# Fitting a nanobody to a helix of a heptose phosphatase

A helix that exposes methionine, leucine and phenylalanine around a charged aspartate poses a mixed chemical problem: a binder must cover the greasy side chains while leaving the carboxylate with water or a hydrogen-bond partner. A nanobody faced such a site on D,D-heptose 1,7-bisphosphate phosphatase from Deltaproteobacteria. All structures and binding effects described here were computed with a model rather than measured.

Target sequence: MKKTNKRAVFLDRDGTINVEVGYLARPEDFVLIDGAAEAIRLLNDAGFAVIVVSNQSGVARGYFTEEDVMKVNDKMLFELNVKGAFVDAVYYCPHHPDFGSGEYGVDCDCRKPKAGMVKKAEEEFGVSIDGSFVVGDHKGDIELGKNIGAKTVLLLSGHGAEEAEKLKAEGIVPDHTCEDLLSAVKYILGS

Starting nanobody: QVQLQESGGGLVQAGGSLRLSCAASERISDFYIMGWFRQAPGREREFLAQINPKLGTPYYAESVKDRTTISRDNAKNTVYLEMNNLNADDTGIYFCAAVKRLTWLTPDNADYWGQGTQVTVSS

Structure prediction before any mutation:
Amino acid sequence: MKKTNKRAVFLDRDGTINVEVGYLARPEDFVLIDGAAEAIRLLNDAGFAVIVVSNQSGVARGYFTEEDVMKVNDKMLFELNVKGAFVDAVYYCPHHPDFGSGEYGVDCDCRKPKAGMVKKAEEEFGVSIDGSFVVGDHKGDIELGKNIGAKTVLLLSGHGAEEAEKLKAEGIVPDHTCEDLLSAVKYILGS
Amino acid sequence: QVQLQESGGGLVQAGGSLRLSCAASERISDFYIMGWFRQAPGREREFLAQINPKLGTPYYAESVKDRTTISRDNAKNTVYLEMNNLNADDTGIYFCAAVKRLTWLTPDNADYWGQGTQVTVSS
Repeated sequence: MKKTNKRAVFLDRDGTINVEVGYLARPEDFVLIDGAAEAIRLLNDAGFAVIVVSNQSGVARGYFTEEDVMKVNDKMLFELNVKGAFVDAVYYCPHHPDFGSGEYGVDCDCRKPKAGMVKKAEEEFGVSIDGSFVVGDHKGDIELGKNIGAKTVLLLSGHGAEEAEKLKAEGIVPDHTCEDLLSAVKYILGS
Repeated sequence: QVQLQESGGGLVQAGGSLRLSCAASERISDFYIMGWFRQAPGREREFLAQINPKLGTPYYAESVKDRTTISRDNAKNTVYLEMNNLNADDTGIYFCAAVKRLTWLTPDNADYWGQGTQVTVSS
């Protein structure tokens, strides 16, 4: 597939778009973070492809099913649409190498910081990684961005403050650190 | 290759109901989302309702949720729209649409569209 040269913003879900509740399994527990829908709408208006890439190891751990992940993702897409924002695609990884059994208990290519979900998005949308961003509240999001050559934004929402200390201890420096997704998008659009 | 065919349109009295069908040429569980839009003359397509055929979970536009039901029958490869208490503002062409990727159904990102079926509400 020929690239379109459209830049992308790869977003984590939990702690980035929605309030982190730990292993979110039910759509009734899904709550947008204030400003998240506005942030995504600004990216839409600026011509970025907005792509959600999330690790959902709760499936491998047996805490919820892939059906549960899909129900929560359906709720996210609906809540964003009500506020005039949209996401171009949603990818998730249900695997974990240390948990689960059968098809979920594997060392897959899709679990962040590996690039499998990004590669799938490249194949489907032809986006340019050059000039693209990875935004999330976990160390794995920053590592993903570094691994693919995208710019990285760490959010202090969700787990971000705790994750910032882990990154510092390992000598990994995000390109930008800020409070929430709306702040991140203002940085991205100012770049 | 994929075809969506709407049926059930026509003339309806104010206060009446519409019941539309959208038959797909393949299994509807192959789609992530199927849904309905409508278009009044000179207006943009308006989202009404969508359903995840695999899960059966529906979502509705706020403006019509109190009088609208979307449903599916996977055995018949068909999605249905029922709307009650019709008024003149409900006149328009009703379109079935579908998307295979995990995203919200919009006029700009729908992969497949039906031809549309006219609904006219007499006052």

Residues are numbered sequentially along each chain, not by an antibody scheme. Initially, the binder's Tyr32 in CDR1 and Asn52 in CDR2 hydrogen-bonded to target Asp74, while its Leu55 and Tyr59 lay along the helix. CDR3 contributed residues 101 to 104.

## Step 1: Tyr59Gln

Tyr59Gln, in CDR2, had a negative predicted effect. The tyrosine had rested against target Asp74, Lys75 and Phe78, whereas the variant could not be placed reliably. A flexible amide may cover this patch less well than a ring. The starting design was retained.

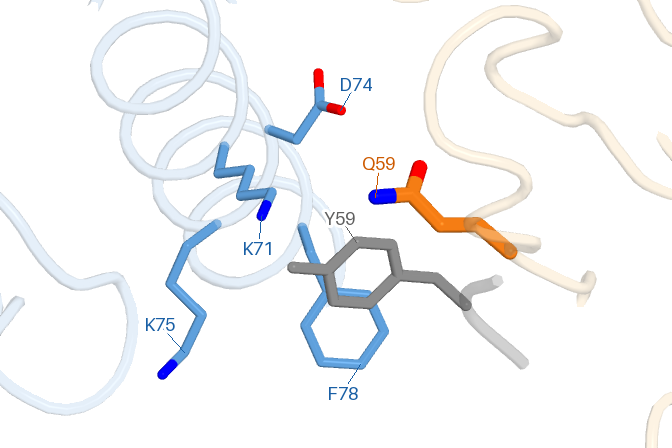
Tyr59Gln, with the old side chain in gray, the new one in orange, and target Lys71, Asp74, Lys75 and Phe78 in blue. Here and below, any dashes link polar atoms that lie close in one sampled model; a bond that most other predictions lack is treated as absent in the text.

## Step 2: Pro53Trp and Asp108Gly

For Pro53Trp in CDR2 with Asp108Gly in CDR3, the predicted effect was positive, and both were carried forward. Neither position touched the target consistently before or after. Binder Tyr32 gained packing against target Met70, but the contacts do not reveal which replacement helped.

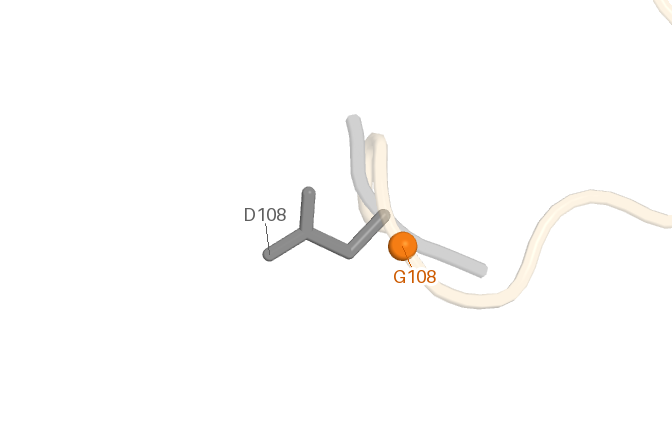
Asp108Gly, with no target residue near enough to draw.

## Step 3: Pro107Val

The CDR3 replacement Pro107Val was predicted to be roughly neutral and was not kept. Neither side chain made lasting target contact. Binder Trp104 lost its hydrogen bond to target Asn81, suggesting that this bond mattered little.

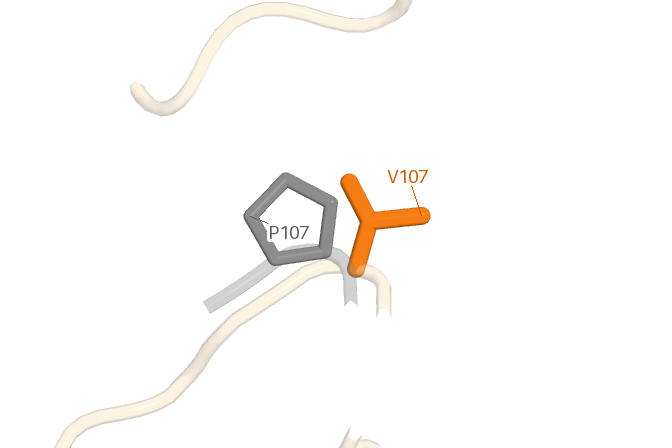
Pro107Val, with no target residue within drawing range.

## Step 4: Arg101Val and Trp104Ser

Together, Arg101Val and Trp104Ser left the prediction about unchanged, and neither was adopted. Valine gave up arginine's contact with target Phe125 and its hydrogen bond to the Asp88 backbone. Serine exchanged tryptophan's contacts with target Leu77, Phe78 and Asn81 for a hydrogen bond to the Leu77 backbone. New packing may have compensated: binder Phe47 met target Phe78, and binder Tyr32 shifted onto target Asp74 and Leu77.

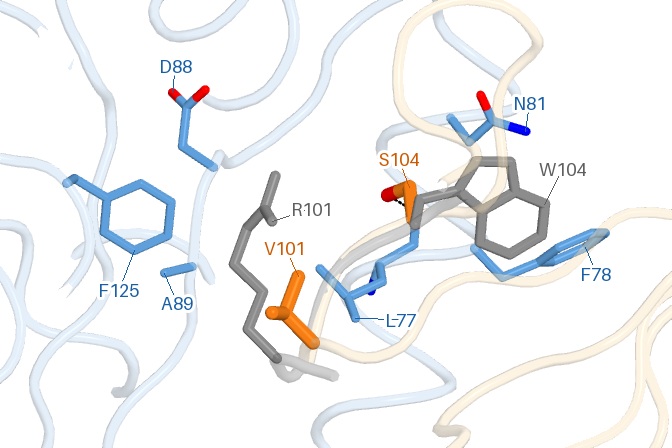
Trp104Ser and Arg101Val near target Leu77, Phe78, Asn81, Asp88 and Phe125.

## Step 5: Tyr59His and Leu102Trp

Pairing Tyr59His with Leu102Trp had a positive predicted effect and gave the best design so far. Histidine preserved the ring packing against target Asp74 and Phe78 and added a hydrogen bond to Asp74, although binder Tyr32 and Asn52 lost theirs. Binder Thr57 also settled against that aspartate.

Tryptophan kept leucine's contacts with target Asn73 and Val90, including the backbone hydrogen bond to Val90, and traded Leu77 for Met70 and Tyr92. Either the polar ring or the broader coverage could explain the gain.

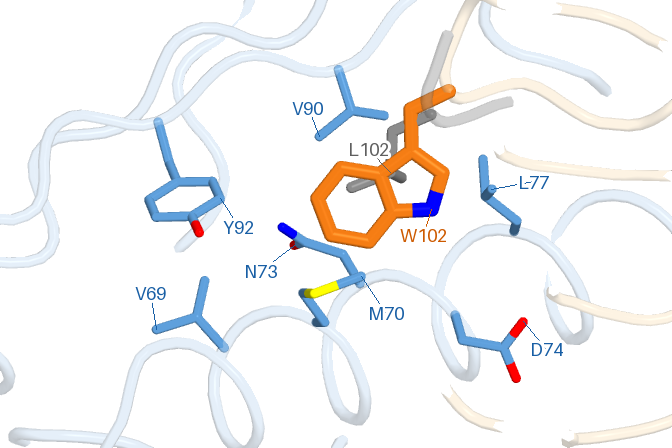
Leu102Trp among target Met70, Asn73, Leu77, Val90 and Tyr92.

## Step 6: Trp104Tyr

The predicted effect of Trp104Tyr was strongly negative. The indole had covered target Leu77, Phe78 and Asn81; with tyrosine, no dependable binding geometry emerged. Tryptophan stayed.

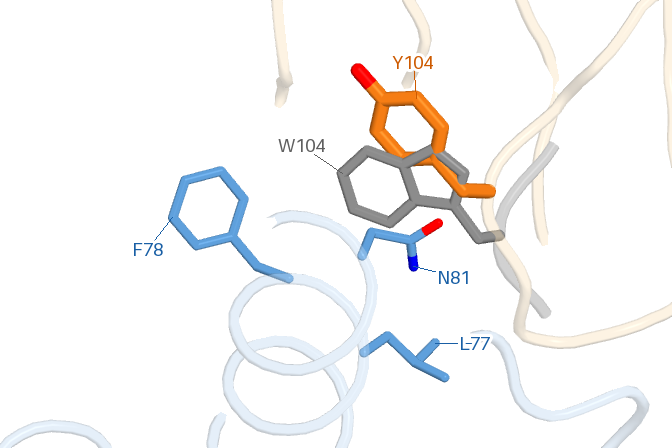
Trp104Tyr beside target Leu77, Phe78 and Asn81.

## Step 7: Lys54Leu and Trp102Pro

Lys54Leu, in CDR2, and Trp102Pro had a large negative predicted effect and were dropped. Leucine touched target Met70 as lysine had. Proline retained only packing against target Val90 and, having no backbone NH to donate, lost the hydrogen bond there. Position 102 therefore seems the likelier cause.

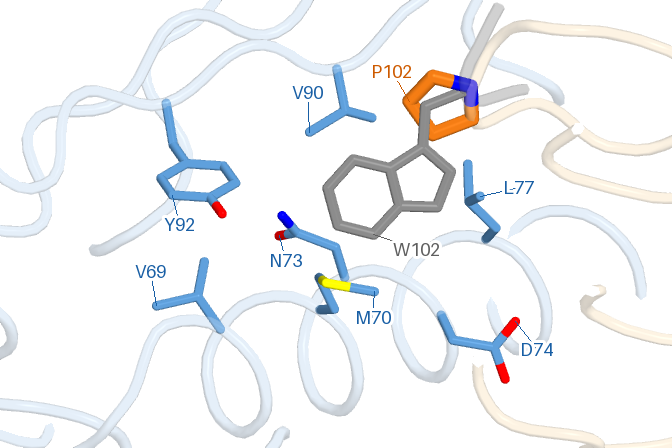
Trp102Pro with target Met70, Asn73, Val90 and Tyr92.

## Step 8: Trp102Met

With Trp102Met alone, the predicted effect was positive, making this the best design so far. Methionine kept contact with target Met70 and Asn73, released Tyr92 and Val90 along with the backbone bond, and gained Asp74 and Leu77. Its flexible, unbranched chain plausibly followed the helix surface better than a rigid indole.

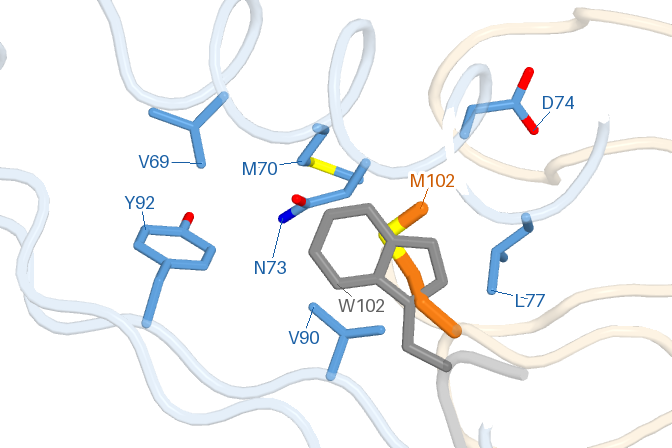
Trp102Met amid target Met70, Asn73, Asp74, Leu77, Val90 and Tyr92.

## Step 9: Trp104Tyr

Tried with binder Met102 in place, Trp104Tyr had a strongly negative predicted effect and was rejected. This time tyrosine touched target Leu77, Phe78 and Asn81, just as tryptophan did, so the contacts alone do not explain the loss.

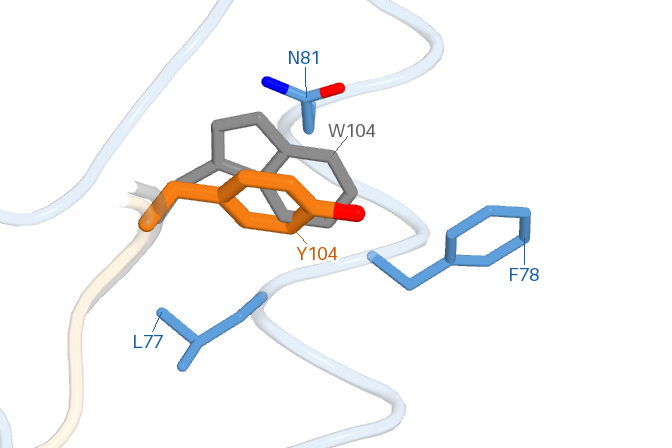
Trp104Tyr and target Leu77, Phe78 and Asn81.

## Step 10: Arg101Ser and Trp104Tyr

Combining Arg101Ser with Trp104Tyr gave a sharply negative prediction. Arginine had leaned on target Phe125 and tryptophan on the helix, but the variant's placement was too uncertain to assign contacts. Since tyrosine alone had been costly, serine's role remained unclear. Neither was kept.

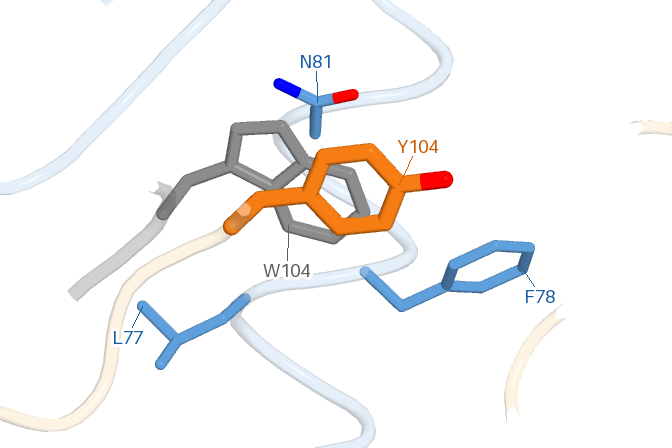
Trp104Tyr near target Leu77, Phe78 and Asn81.

## Step 11: Lys54Tyr and Trp104Leu

The prediction for Lys54Tyr with Trp104Leu was strongly negative, and the pair was discarded. Lysine had touched target Met70, and tryptophan the patch around target Phe78. Leucine offers less surface than an indole, but without a trustworthy model of the complex, the cause stayed open.

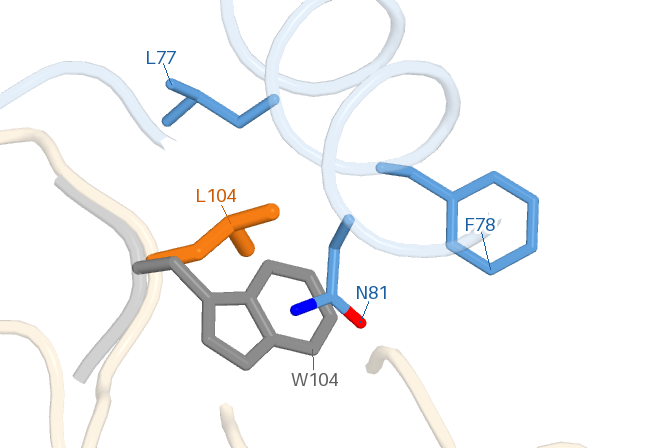
Trp104Leu beside target Leu77, Phe78 and Asn81.

## Step 12: Arg101Lys and Met102Leu

Arg101Lys and Met102Leu produced a large negative predicted effect. Lysine still reached target Phe125, but leucine held only target Met70, losing Asn73, Asp74 and Leu77. Branching may have spoiled the fit, although this step did not isolate it. Arginine and methionine remained.

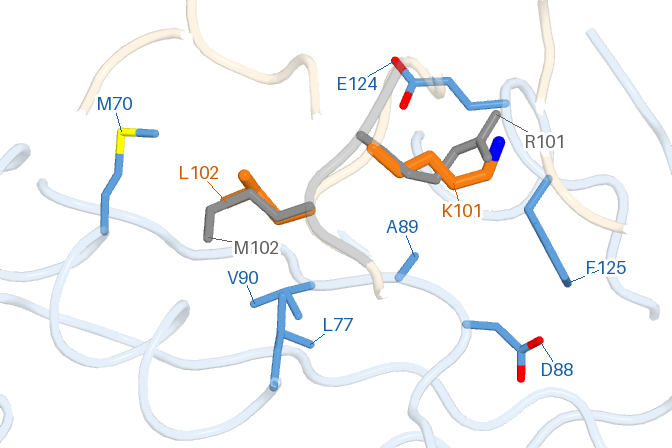
Met102Leu and Arg101Lys with target Met70, Leu77, Val90 and Phe125.

## Step 13: Thr103Asn

On its own, Thr103Asn had a strongly negative predicted effect. Threonine's hydrogen bond to the backbone of target Val87 gave way to one with the Asp88 backbone. Binder Arg101 gained a salt bridge to target Glu124, while binder Thr57 left target Asp74. Threonine was retained; its shorter reach may position the loop better.

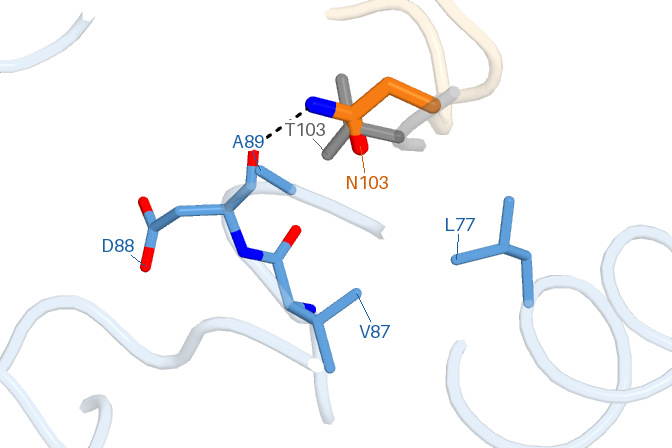
Thr103Asn near target Leu77, Val87, Asp88 and Ala89.

## Step 14: Trp104Gln and Ala110Phe

For the CDR3 pair Trp104Gln and Ala110Phe, the predicted effect was markedly negative. Alanine had made no stable target contact, and the variant found no convincing placement. A polar amide may substitute poorly for the indole over target Leu77 and Phe78, though added bulk at 110 could also have hurt. Both were set aside.

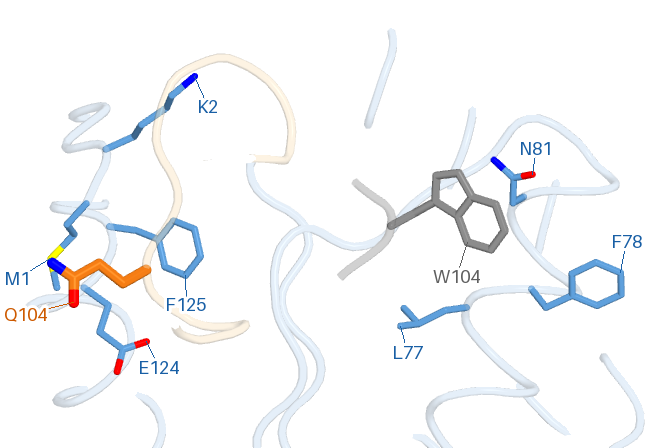
Trp104Gln, overlaid on the earlier design's pose, with target residues including Leu77, Phe78 and Asn81.

## Step 15: Pro107Tyr and Asn109Glu

Pro107Tyr with Asn109Glu had a strongly negative predicted effect and was not adopted. Neither CDR3 position held the target before or after, yet the nanobody shifted. Its Thr57, His59 and Met102 lost packing against target Asp74, although its Tyr32 regained a hydrogen bond there. The damage was probably indirect, through loop shape.

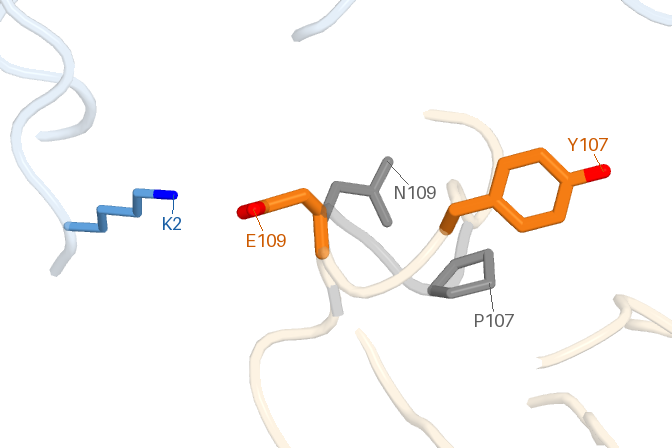
Asn109Glu and Pro107Tyr with target Lys2.

## Step 16: Asn52Met and Trp104Leu

Asn52Met and Trp104Leu came out strongly negative in the prediction. Methionine packed against target Met70 and Asp74, which asparagine had only grazed. Leucine kept target Asn81 but lost Leu77 and Phe78, and that lost hydrophobic cover probably outweighed any gain. Neither replacement was kept.

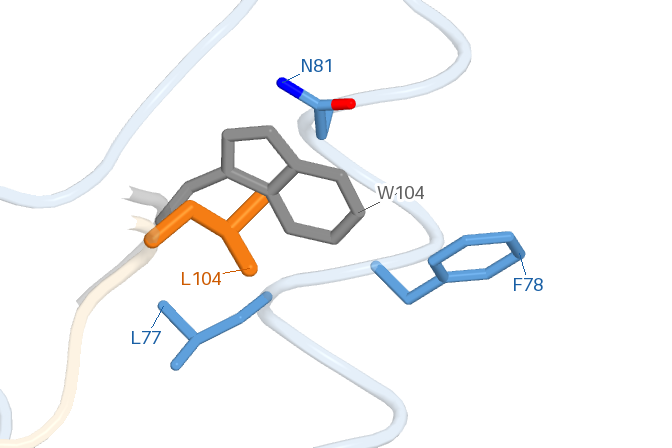
Trp104Leu with target Leu77, Phe78 and Asn81.

## Step 17: His59Tyr and Trp104Met

The predicted effect of His59Tyr with Trp104Met was negative, leaving the best design so far unchanged. Both new side chains kept their predecessors' packing partners, but tyrosine lacked histidine's hydrogen bond to target Asp74. Binder Tyr32 gained a bond there, while binder Met102 lost target Asp74 and Leu77. Either replacement could have been responsible.

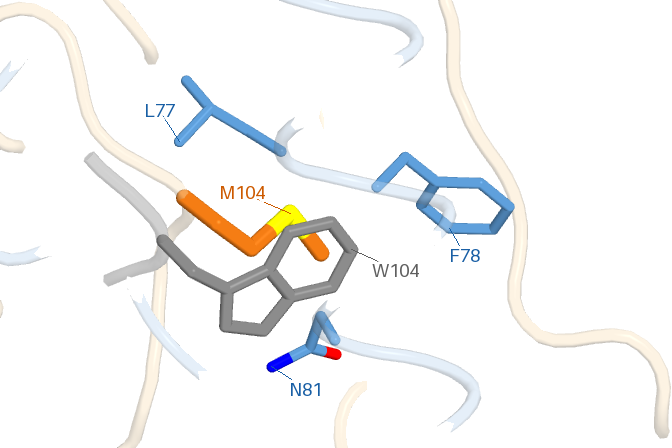
Trp104Met beside target Leu77, Phe78 and Asn81.

## Step 18: Arg101Tyr and Met102Trp

Arg101Tyr plus Met102Trp had a large negative predicted effect and was rejected. Tyrosine kept contact with target Phe125, packed against Glu124 and hydrogen-bonded to that glutamate's backbone. Tryptophan lost target Asp74 and Leu77, consistent with methionine fitting the helix better.

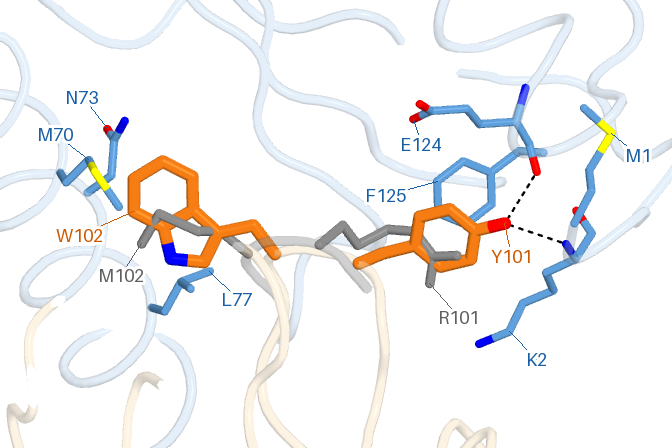
Met102Trp and Arg101Tyr among target Met70, Asn73, Leu77, Glu124 and Phe125.

## The resulting design

The overall best came from step 8 and differed from the start by Pro53Trp, Tyr59His, Leu102Met and Asp108Gly. Their combined predicted effect was strongly positive, and the interface was modelled with confidence.

Final nanobody: QVQLQESGGGLVQAGGSLRLSCAASERISDFYIMGWFRQAPGREREFLAQINWKLGTPHYAESVKDRTTISRDNAKNTVYLEMNNLNADDTGIYFCAAVKRMTWLTPGNADYWGQGTQVTVSS

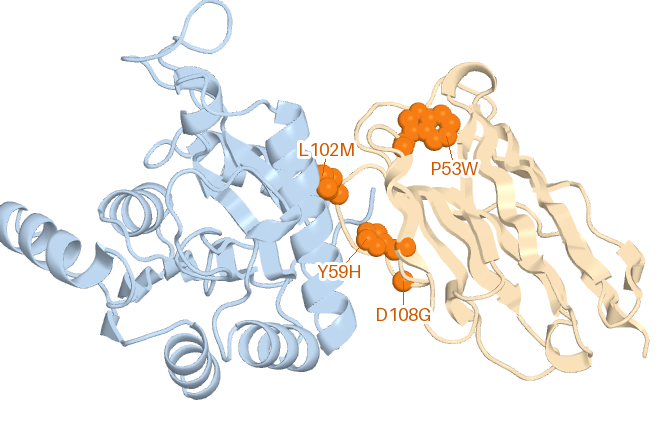
The final complex, with the target in pale blue, the binder in pale orange and side chains that differ from the start as orange spheres.

## What this target wants from a binder

The predictions favor hydrophobic cover along the helix, supported by short hydrogen-bonding groups. In CDR3, that means flexible Met102 across target Met70, Asn73, Asp74 and Leu77, the small hydroxyl side chain of Thr103 at the target's Val87 backbone, and broad Trp104 over target Leu77, Phe78 and Asn81. A hydrogen-bonding ring at binder position 59 appears to suit target Asp74 and Phe78, and binder Arg101 lies against target Phe125, though neither histidine nor arginine was tested in isolation.

The predictions disfavor glutamine at binder position 59 and asparagine at 103, and prefer methionine to rigid or branched residues at 102. They also argue against replacing Trp104, even with tyrosine: only serine, paired with Arg101Val and accompanied by repacking elsewhere, broke even.